The target is acyl carrier protein from Actinomyces.

Target sequence: MAEQSNDDVLAVITQIVSEESGVDAEDITRSTTFAQDLDVDSLGLLTIATQVEERFGVALDDSLIPTLPTVGALVDLVTAKRA

Starting nanobody, numbered sequentially along the chain: QWQLVESGGGLVQAGGSLRLSCTASGFTVEEGLIAWYRQTAGNEREWVALIFPLGIIDYAKSVKGRFTISRDNAKNTVYLQMNSLKPEDTAVYYCATYGSDGYSSYPKSYWGQGTPVTVSS

This is the structural model for those sequences.
């Protein structure tokens, strides 16, 4: 059973990213980069993606995930796949 | 007044090709994610392909290797080149954008009215 999220995709992803990176959620925006701004490497980004897949019920291609440069790119990907 | 208009649908025989167009007005196609979807009668809408502003692309498994998404920024248009078409590809095809105004908590989605594609055997 998955709870359908009625929450803002950006807000939920921001919380997940904050937990993985240790950066406060209020300092994370759509333009925040995983590598440069958050010091999140490929393993950390795949960990984030797993949590996102579970929360939103979407499938994220593991080969695509390391190419996402910003939090906003991840938000937009999830939004498109949930439609 | 953001708008998307699909075109290029029609009747084609199996194994044939079509190119769909998604032309935007009110915004530029390189500023947001553009996605293609399709819907058959009695079924839920299915995601087909997407392209990010920086050119990152993803496809649904059912179309990978047969469909190609591309963007022409000068014409403000995203294309879906559909090759090796099968009767199962018969659907109404829609494009949508998931752009953000930078301050909204939600990406705002805009949809075209759809372009029908029929693939006959």
């Amino acid at each position: 059973m998955a709870e359908q999220s009625n929450d803002d995709v950006l807000a939920v992803i921001t919380q997940i990213v904050s937990e993985e990176s240790g950066v406060d959620a209020e300092d994370i925006t759509r333009s925040t980069t995983f590598a440069q701004d958050l010091d999140v490497d490929s393993l950390g980004l795949l960990t984030i993606a797993t949590q996102v897949e579970e929360r939103f019920g979407v499938a994220l291609d593991d080969s695509l995930i390391p190419t996402l440069p910003t939090v906003g790119a991840l938000v937009d990907l999830v939004t498109a796949k949930r439609a | 007044q953001w708008q998307l208009v699909e075109s290029g649908g029609g009747l084609v025989q199996a194994g044939g090709s079509l190119r769909l167009s998604c032309t935007a007005s009110g915004f530029t196609v390189e500023e947001g994610l553009i996605a293609w979807y399709r819907q058959t009668a009695g079924n839920e809408r299915e995601w087909v392909a997407l392209i990010f502003p920086l050119g990152i692309i993803d496809y649904a498994k059912s179309v990978k290797g047969r469909f190609t998404i591309s963007r022409d920024n000068a014409k403000n248009t995203v294309y879906l080149q559909m090759n090796s078409l099968k009767p199962e590809d018969t659907a109404v095809y829609y494009c949508a954008t998931y752009g953000s105004d930078g301050y909204s908590s939600y990406p705002k989605s805009y949809w075209g009215q759809g372009t029908p594609v029929t693939v006959s055997s």

All structures and outcomes here are computed, so each verdict rests on a prediction rather than an assay.

The first variant is L50E+P107R. Binder Leu50, in CDR2, rests against target Leu77, while Pro107, in CDR3, grazes target Arg30. Predicted binding is diminished, and the starting design remains the running best. The model finds no reliable pose. A charge against a leucine is a plausible cause, but the effects of the two mutations cannot be separated.

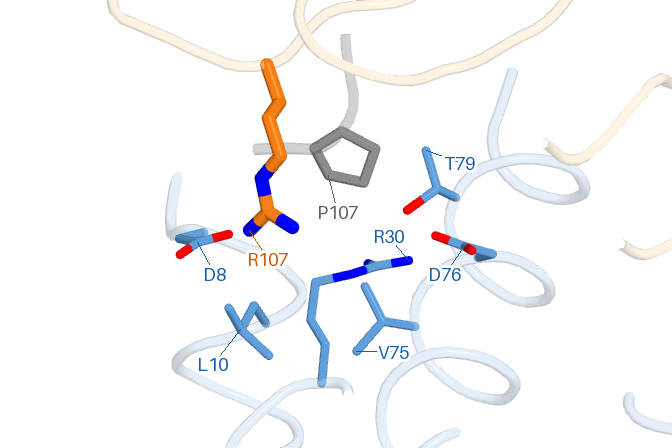
P107R overlaid on the earlier pose, with the old side chain gray, the new one orange and target residues, including Arg30, Asp76 and Thr79, blue. Only one of the repeated predictions is pictured each time, with dashes for its possible hydrogen bonds; the discussion ignores those that don't recur across predictions.

Y98W+G102E changes CDR3, where Tyr98 lies against target Thr79 and Ala80 and Gly102 has no lasting contact. The modelled grip tightens, and both mutations are carried forward. Trp98 keeps the old contacts and reaches target Ala83, while Glu102 hydrogen-bonds to target Thr29 and Ser31. The larger ring probably covers more of the helix end, though the pose also shifts and neither mutation can take sole credit.

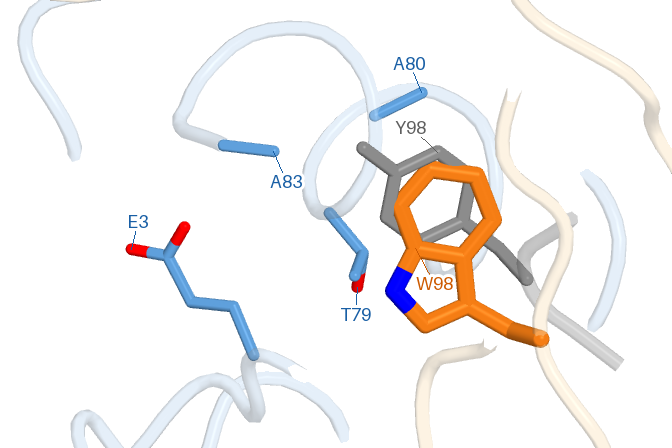
Y98W beside target Glu3, Thr79, Ala80 and Ala83.

S109L replaces a CDR3 serine that makes no consistent contact with the target. Carrying it, the binder is expected to attach far less firmly, so Ser109 stays. No dependable pose emerges, and the contacts do not explain the loss.

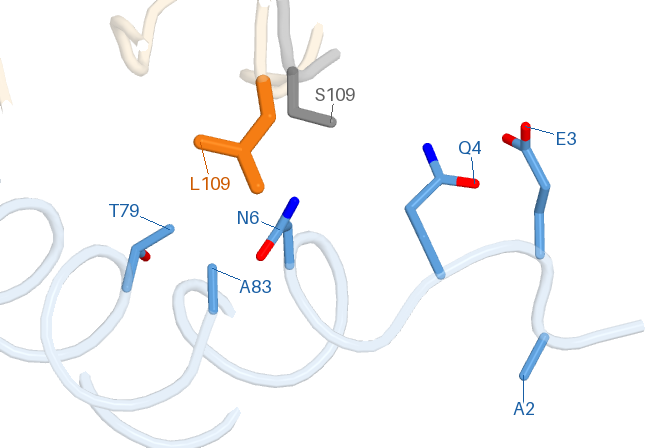
S109L with target Glu3, Gln4, Asn6 and Ala83.

Here S109E is examined, putting an acid in place of the same noncontacting serine. Computed binding is diminished, and the mutation is dropped. Glu109 only brushes target Asn6. Since a charged and a nonpolar replacement both lose ground, size or loop shape may matter more than polarity.

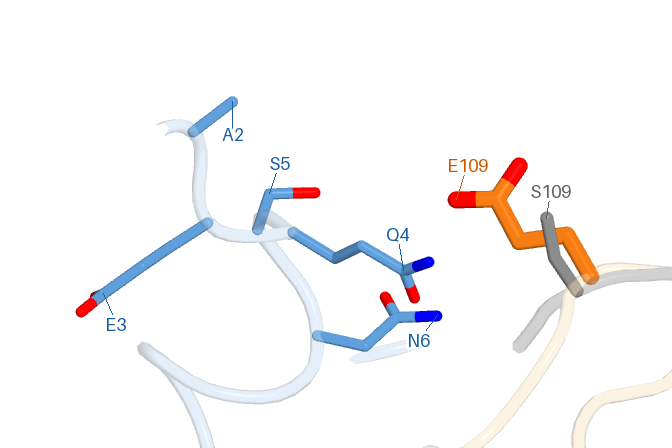
S109E beside target residues Ala2 through Asn6.

S104L alters a CDR3 serine in marginal contact with target Leu10. The predicted grip neither tightens nor loosens appreciably, and the running best stands. Leu104 finds no stable partner, so its added hydrophobic surface apparently goes unused.

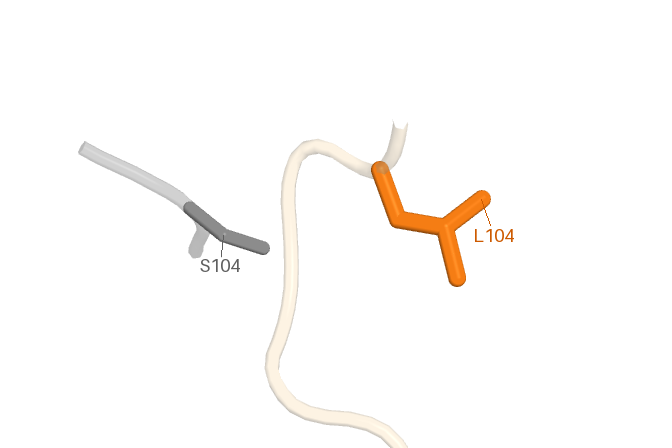
S104L, with the old binder overlaid on the new pose and no target residue near enough to draw.

E30S+L50F pairs a mutation at CDR1 Glu30, which has no regular target partner, with one at Leu50, which sits against target Leu77. The binder is predicted to attach far less firmly, and the pair is set aside. The model cannot place this variant with confidence, perhaps because the ring crowds the target helix.

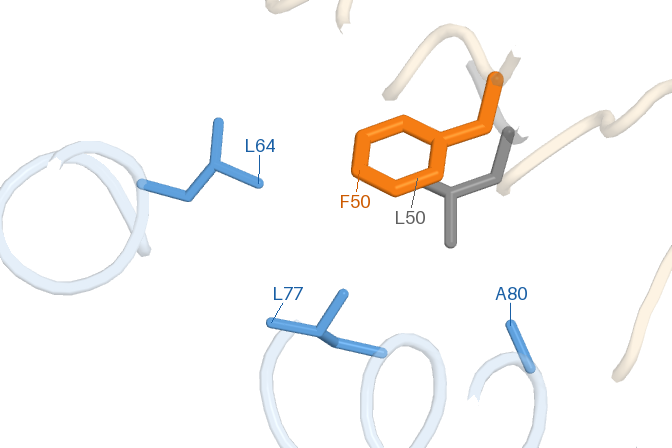
L50F in the double variant, with target Leu64, Leu77 and Ala80.

Next L50F is examined alone, at the same contact with target Leu77. Predicted binding is greatly diminished, and Leu50 stays. Again there is no reliable pose, so this mutation suffices for a large loss without E30S. Phenylalanine keeps the site hydrophobic, which points to bulk or shape as the difficulty.

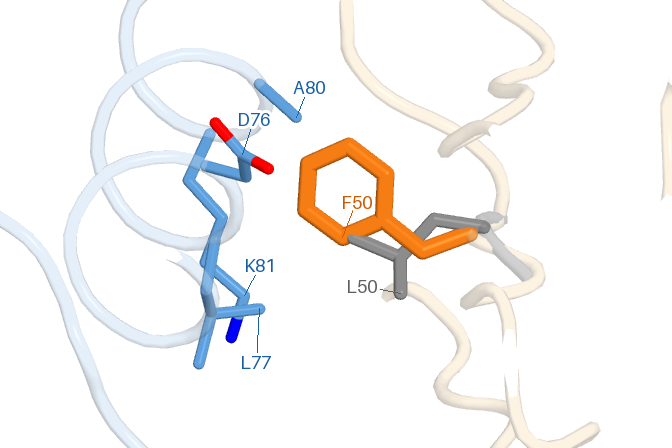
L50F overlaid on the earlier pose, with target Asp76, Leu77, Ala80 and Lys81.

S105W enlarges a CDR3 serine that lightly touches target Asp8 and Leu10. The modelled grip loosens, leaving the running best unchanged. Trp105 merely skims target Leu10 and no longer meets Asp8. The ring seems to gain little packing while removing a hydroxyl suited to an acidic neighbor.

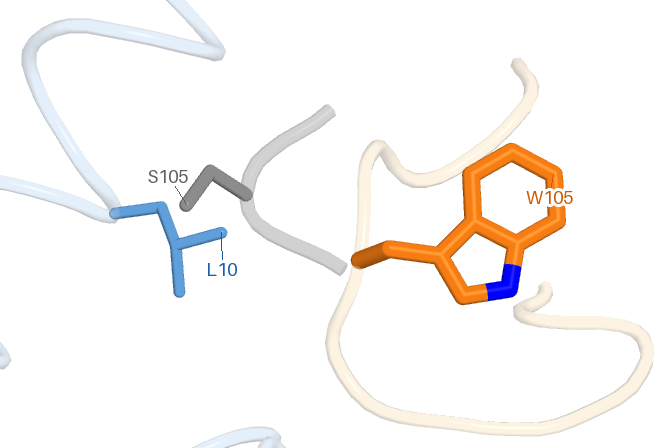
S105W near target Leu10, with the old binder overlaid on the new pose.

S109T adds a methyl group to binder Ser109, which has no settled target contact. With it, the binder is expected to attach far less firmly, and serine is retained. The pose becomes uncertain even though the hydroxyl survives. Leucine, glutamate and threonine are all larger than serine, so this part of CDR3 may need a small residue to hold its shape.

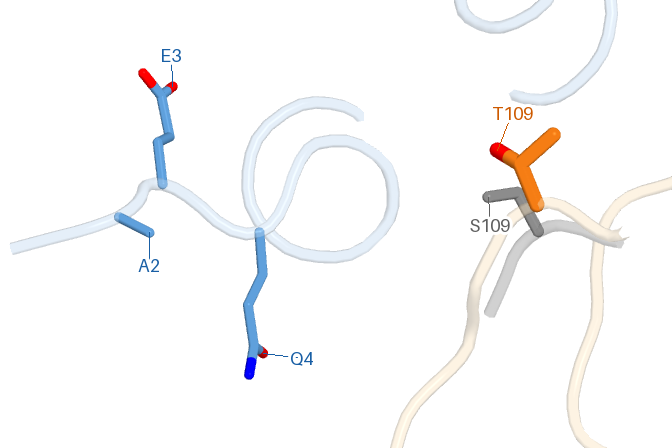
S109T beside target Ala2, Glu3 and Gln4.

Here D101Y is examined, at a CDR3 aspartate that just reaches target Arg30. Predicted binding is enhanced, and the variant becomes the running best. Tyr101 lies against target Arg30 and hydrogen-bonds to target Asp76. Tyrosine likely suits this mixed patch because its ring can pack along arginine while its hydroxyl donates to a carboxylate that aspartate would repel.

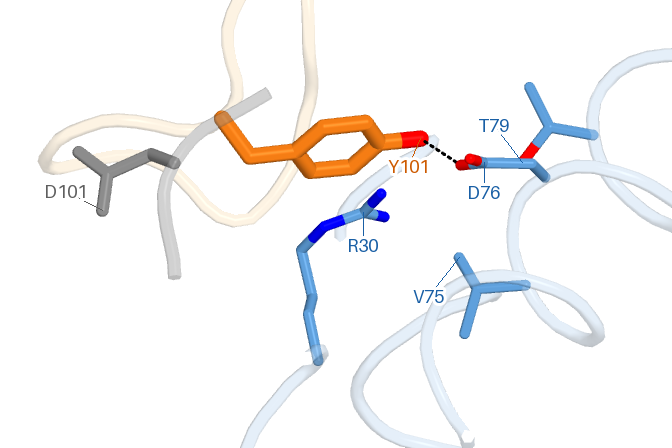
D101Y with target Arg30, Val75, Asp76 and Thr79.

P107H replaces the CDR3 proline, which has no persistent contact in the running best. The computed grip loosens, so Pro107 stays. His107 does settle against target Asn6, but that contact may be worth less than the rigidity proline gives the loop.

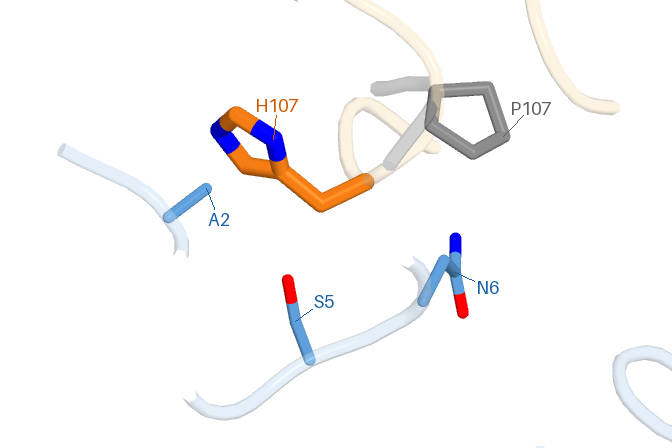
P107H beside target Ala2, Ser5 and Asn6.

L50I swaps the binder leucine facing target Leu77 for its isomer. The binder is predicted to attach less firmly, and the mutation is dropped. Ile50 only grazes target Leu77 and Ala80. Binder Trp47 gains contact with target Ala80, but binder Leu33, Phe52 and Trp98 lose target Ala80, Leu68 and Ala83, respectively. Moving the branch toward the backbone appears to disturb packing across the interface.

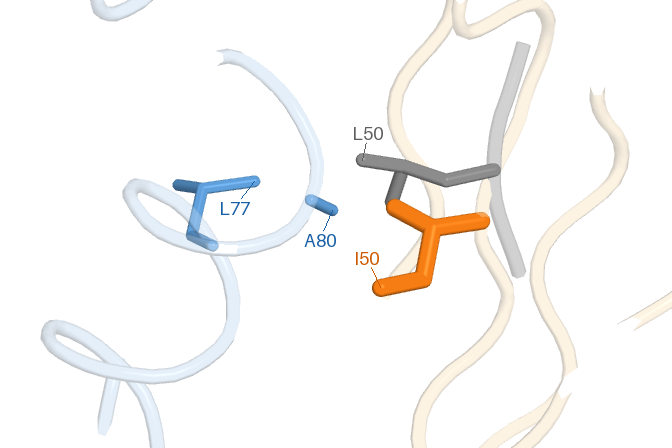
L50I with target Leu77 and Ala80.

Next comes L54F, at a CDR2 leucine with no sustained target contact. Modelled binding is enhanced, and Phe54 joins the running best. Its ring rests on target Pro69 and Ala73. The longer, flat side chain probably reaches a nonpolar surface that leucine misses, extending the patch covered by binder Phe52.

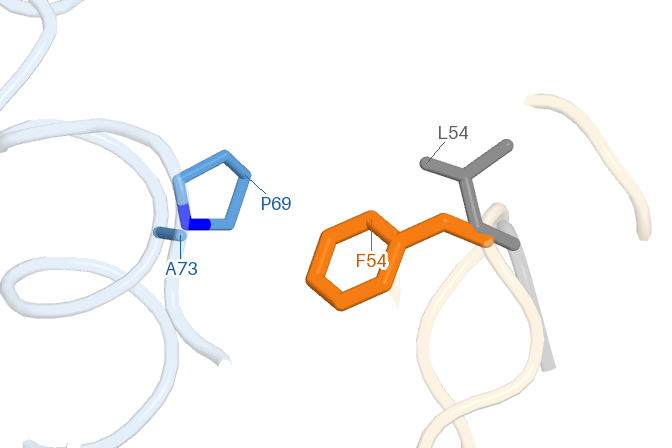
L54F with target Pro69 and Ala73.

L33Y+F54I changes CDR1 Leu33, which lies against target Asp76 and Ala80, and the CDR2 ring on target Pro69 and Ala73. The predicted grip loosens sharply, and neither mutation is kept. Tyr33 retains its partners, whereas Ile54 makes only glancing contact with target Pro69. Binder Phe52 also loses target Leu68, while binder Trp47 gains target Ala80. Removing the ring at 54 probably contributes, but the added bulk at 33 may too.

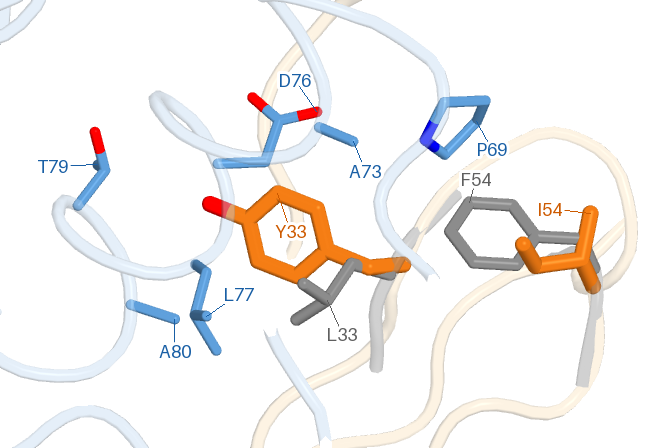
L33Y+F54I with target Pro69, Ala73, Asp76 and Ala80.

Y106K puts a positive charge in place of a CDR3 tyrosine that brushes target Asp7. The binder is expected to attach with about equal firmness, and Tyr106 stays. Lys106 touches target Asn6 and Asp7 only lightly and forms no salt bridge, which may be why the complementary charge adds nothing.

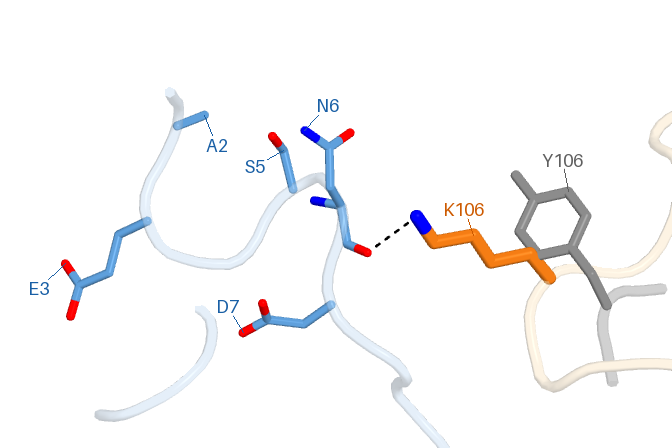
Y106K near target Glu3, Asn6 and Asp7.

Here L50Y+D58E is examined in CDR2. Leu50 meets target Leu77, while binder Asp58 forms a salt bridge with target Lys81, touches target Leu64 and sits near the like charge of target Asp61. Predicted binding is greatly diminished, and the running best stands. No trustworthy pose results. Crowding by tyrosine would agree with L50F, although the longer acid could also disrupt the salt bridge.

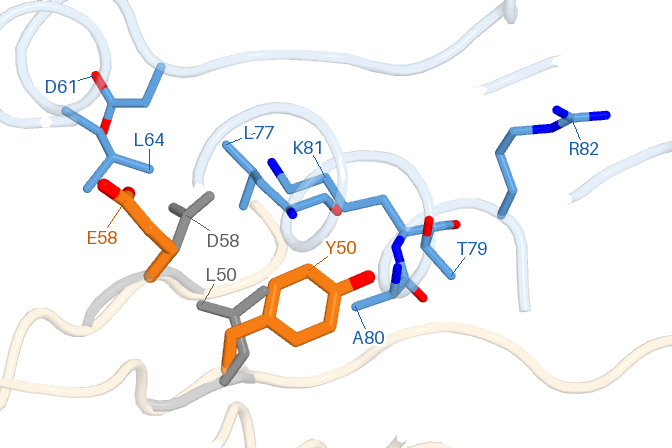
L50Y+D58E overlaid on the earlier pose, with target Asp61, Leu64, Leu77 and Lys81.

Y106R+P107L alters adjacent CDR3 residues, of which Tyr106 skims target Asp7 and Pro107 has no regular partner. The modelled grip loosens, and both mutations are dropped. Arg106 only grazes target Asp7, as Leu107 does target Asn6 and Thr79. Given the results of Y106K and P107H, losing proline is the likelier cause, though this variant does not isolate it.

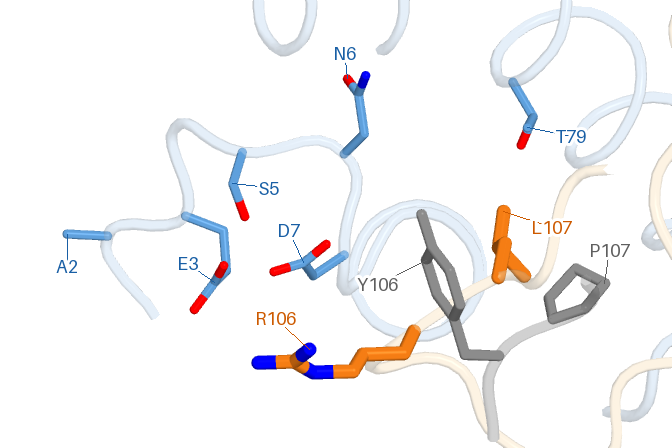
Y106R+P107L near target Asn6, Asp7 and Thr79.

E30S+G32H changes two CDR1 residues, neither in lasting contact with the target. Carrying both, the binder is predicted to attach more firmly, and this becomes the running best. Ser30 and His32 make no stable contact either, but binder Tyr106 now packs against target Asp8. The effect is probably indirect, through loop shape or reduced negative charge near an acidic target, and cannot be assigned to either mutation.

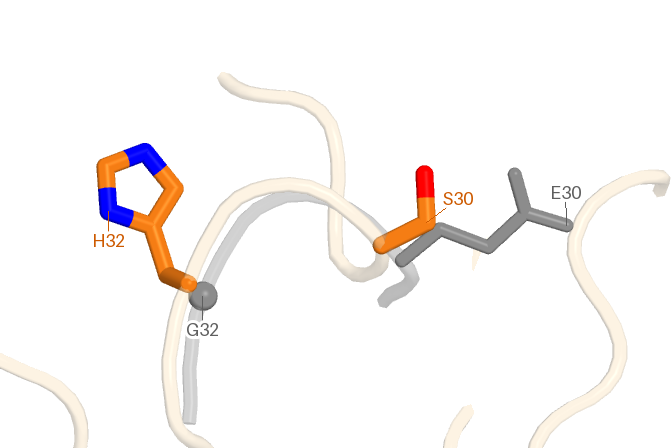
E30S+G32H, with no target residue near enough to draw.

The best design overall carries E30S+G32H+L54F+Y98W+D101Y+G102E. It is predicted to bind far better than the start, with a confidently modelled interface.

Final sequence: QWQLVESGGGLVQAGGSLRLSCTASGFTVSEHLIAWYRQTAGNEREWVALIFPFGIIDYAKSVKGRFTISRDNAKNTVYLQMNSLKPEDTAVYYCATWGSYEYSSYPKSYWGQGTPVTVSS

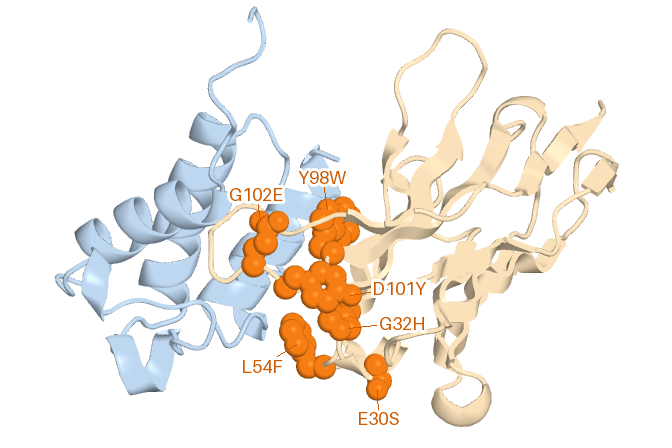
The whole final complex, with the target pale blue, the binder pale orange and side chains that differ from the start as orange spheres.

The predictions favor a binder that fits nonpolar side chains closely along the target from Ala73 to Ala83. Binder Leu33 covers target Asp76 and Ala80, and binder Leu50 and Phe52 meet target Leu77. Leucine does best at 50, where every variant with an acidic, aromatic or differently branched residue falls behind. Aromatic rings suit the edges, with binder Phe54 on target Pro69 and Ala73 and binder Trp98 on target Thr79, Ala80 and Ala83. Framework Tyr37, Trp47 and Trp111 surround the end of the helix, and binder Ile56 covers target Leu64 and Thr67.

Around this core, the predictions favor matched polar groups. In the final complex, binder Asp58 and Lys64 form salt bridges with target Lys81 and Asp61, respectively, and binder Ser105 and Tyr106 hydrogen-bond to target Asp8. Tyrosine is preferred to aspartate at binder position 101, although the contacts first made by Tyr101 and Glu102 do not persist in the final model. The changes to avoid in the binder are replacing Leu50 or Pro107, enlarging Ser109 and putting a bulky ring at 105. Positions 107 and 109 show that a residue with little target contact can still matter to predicted binding.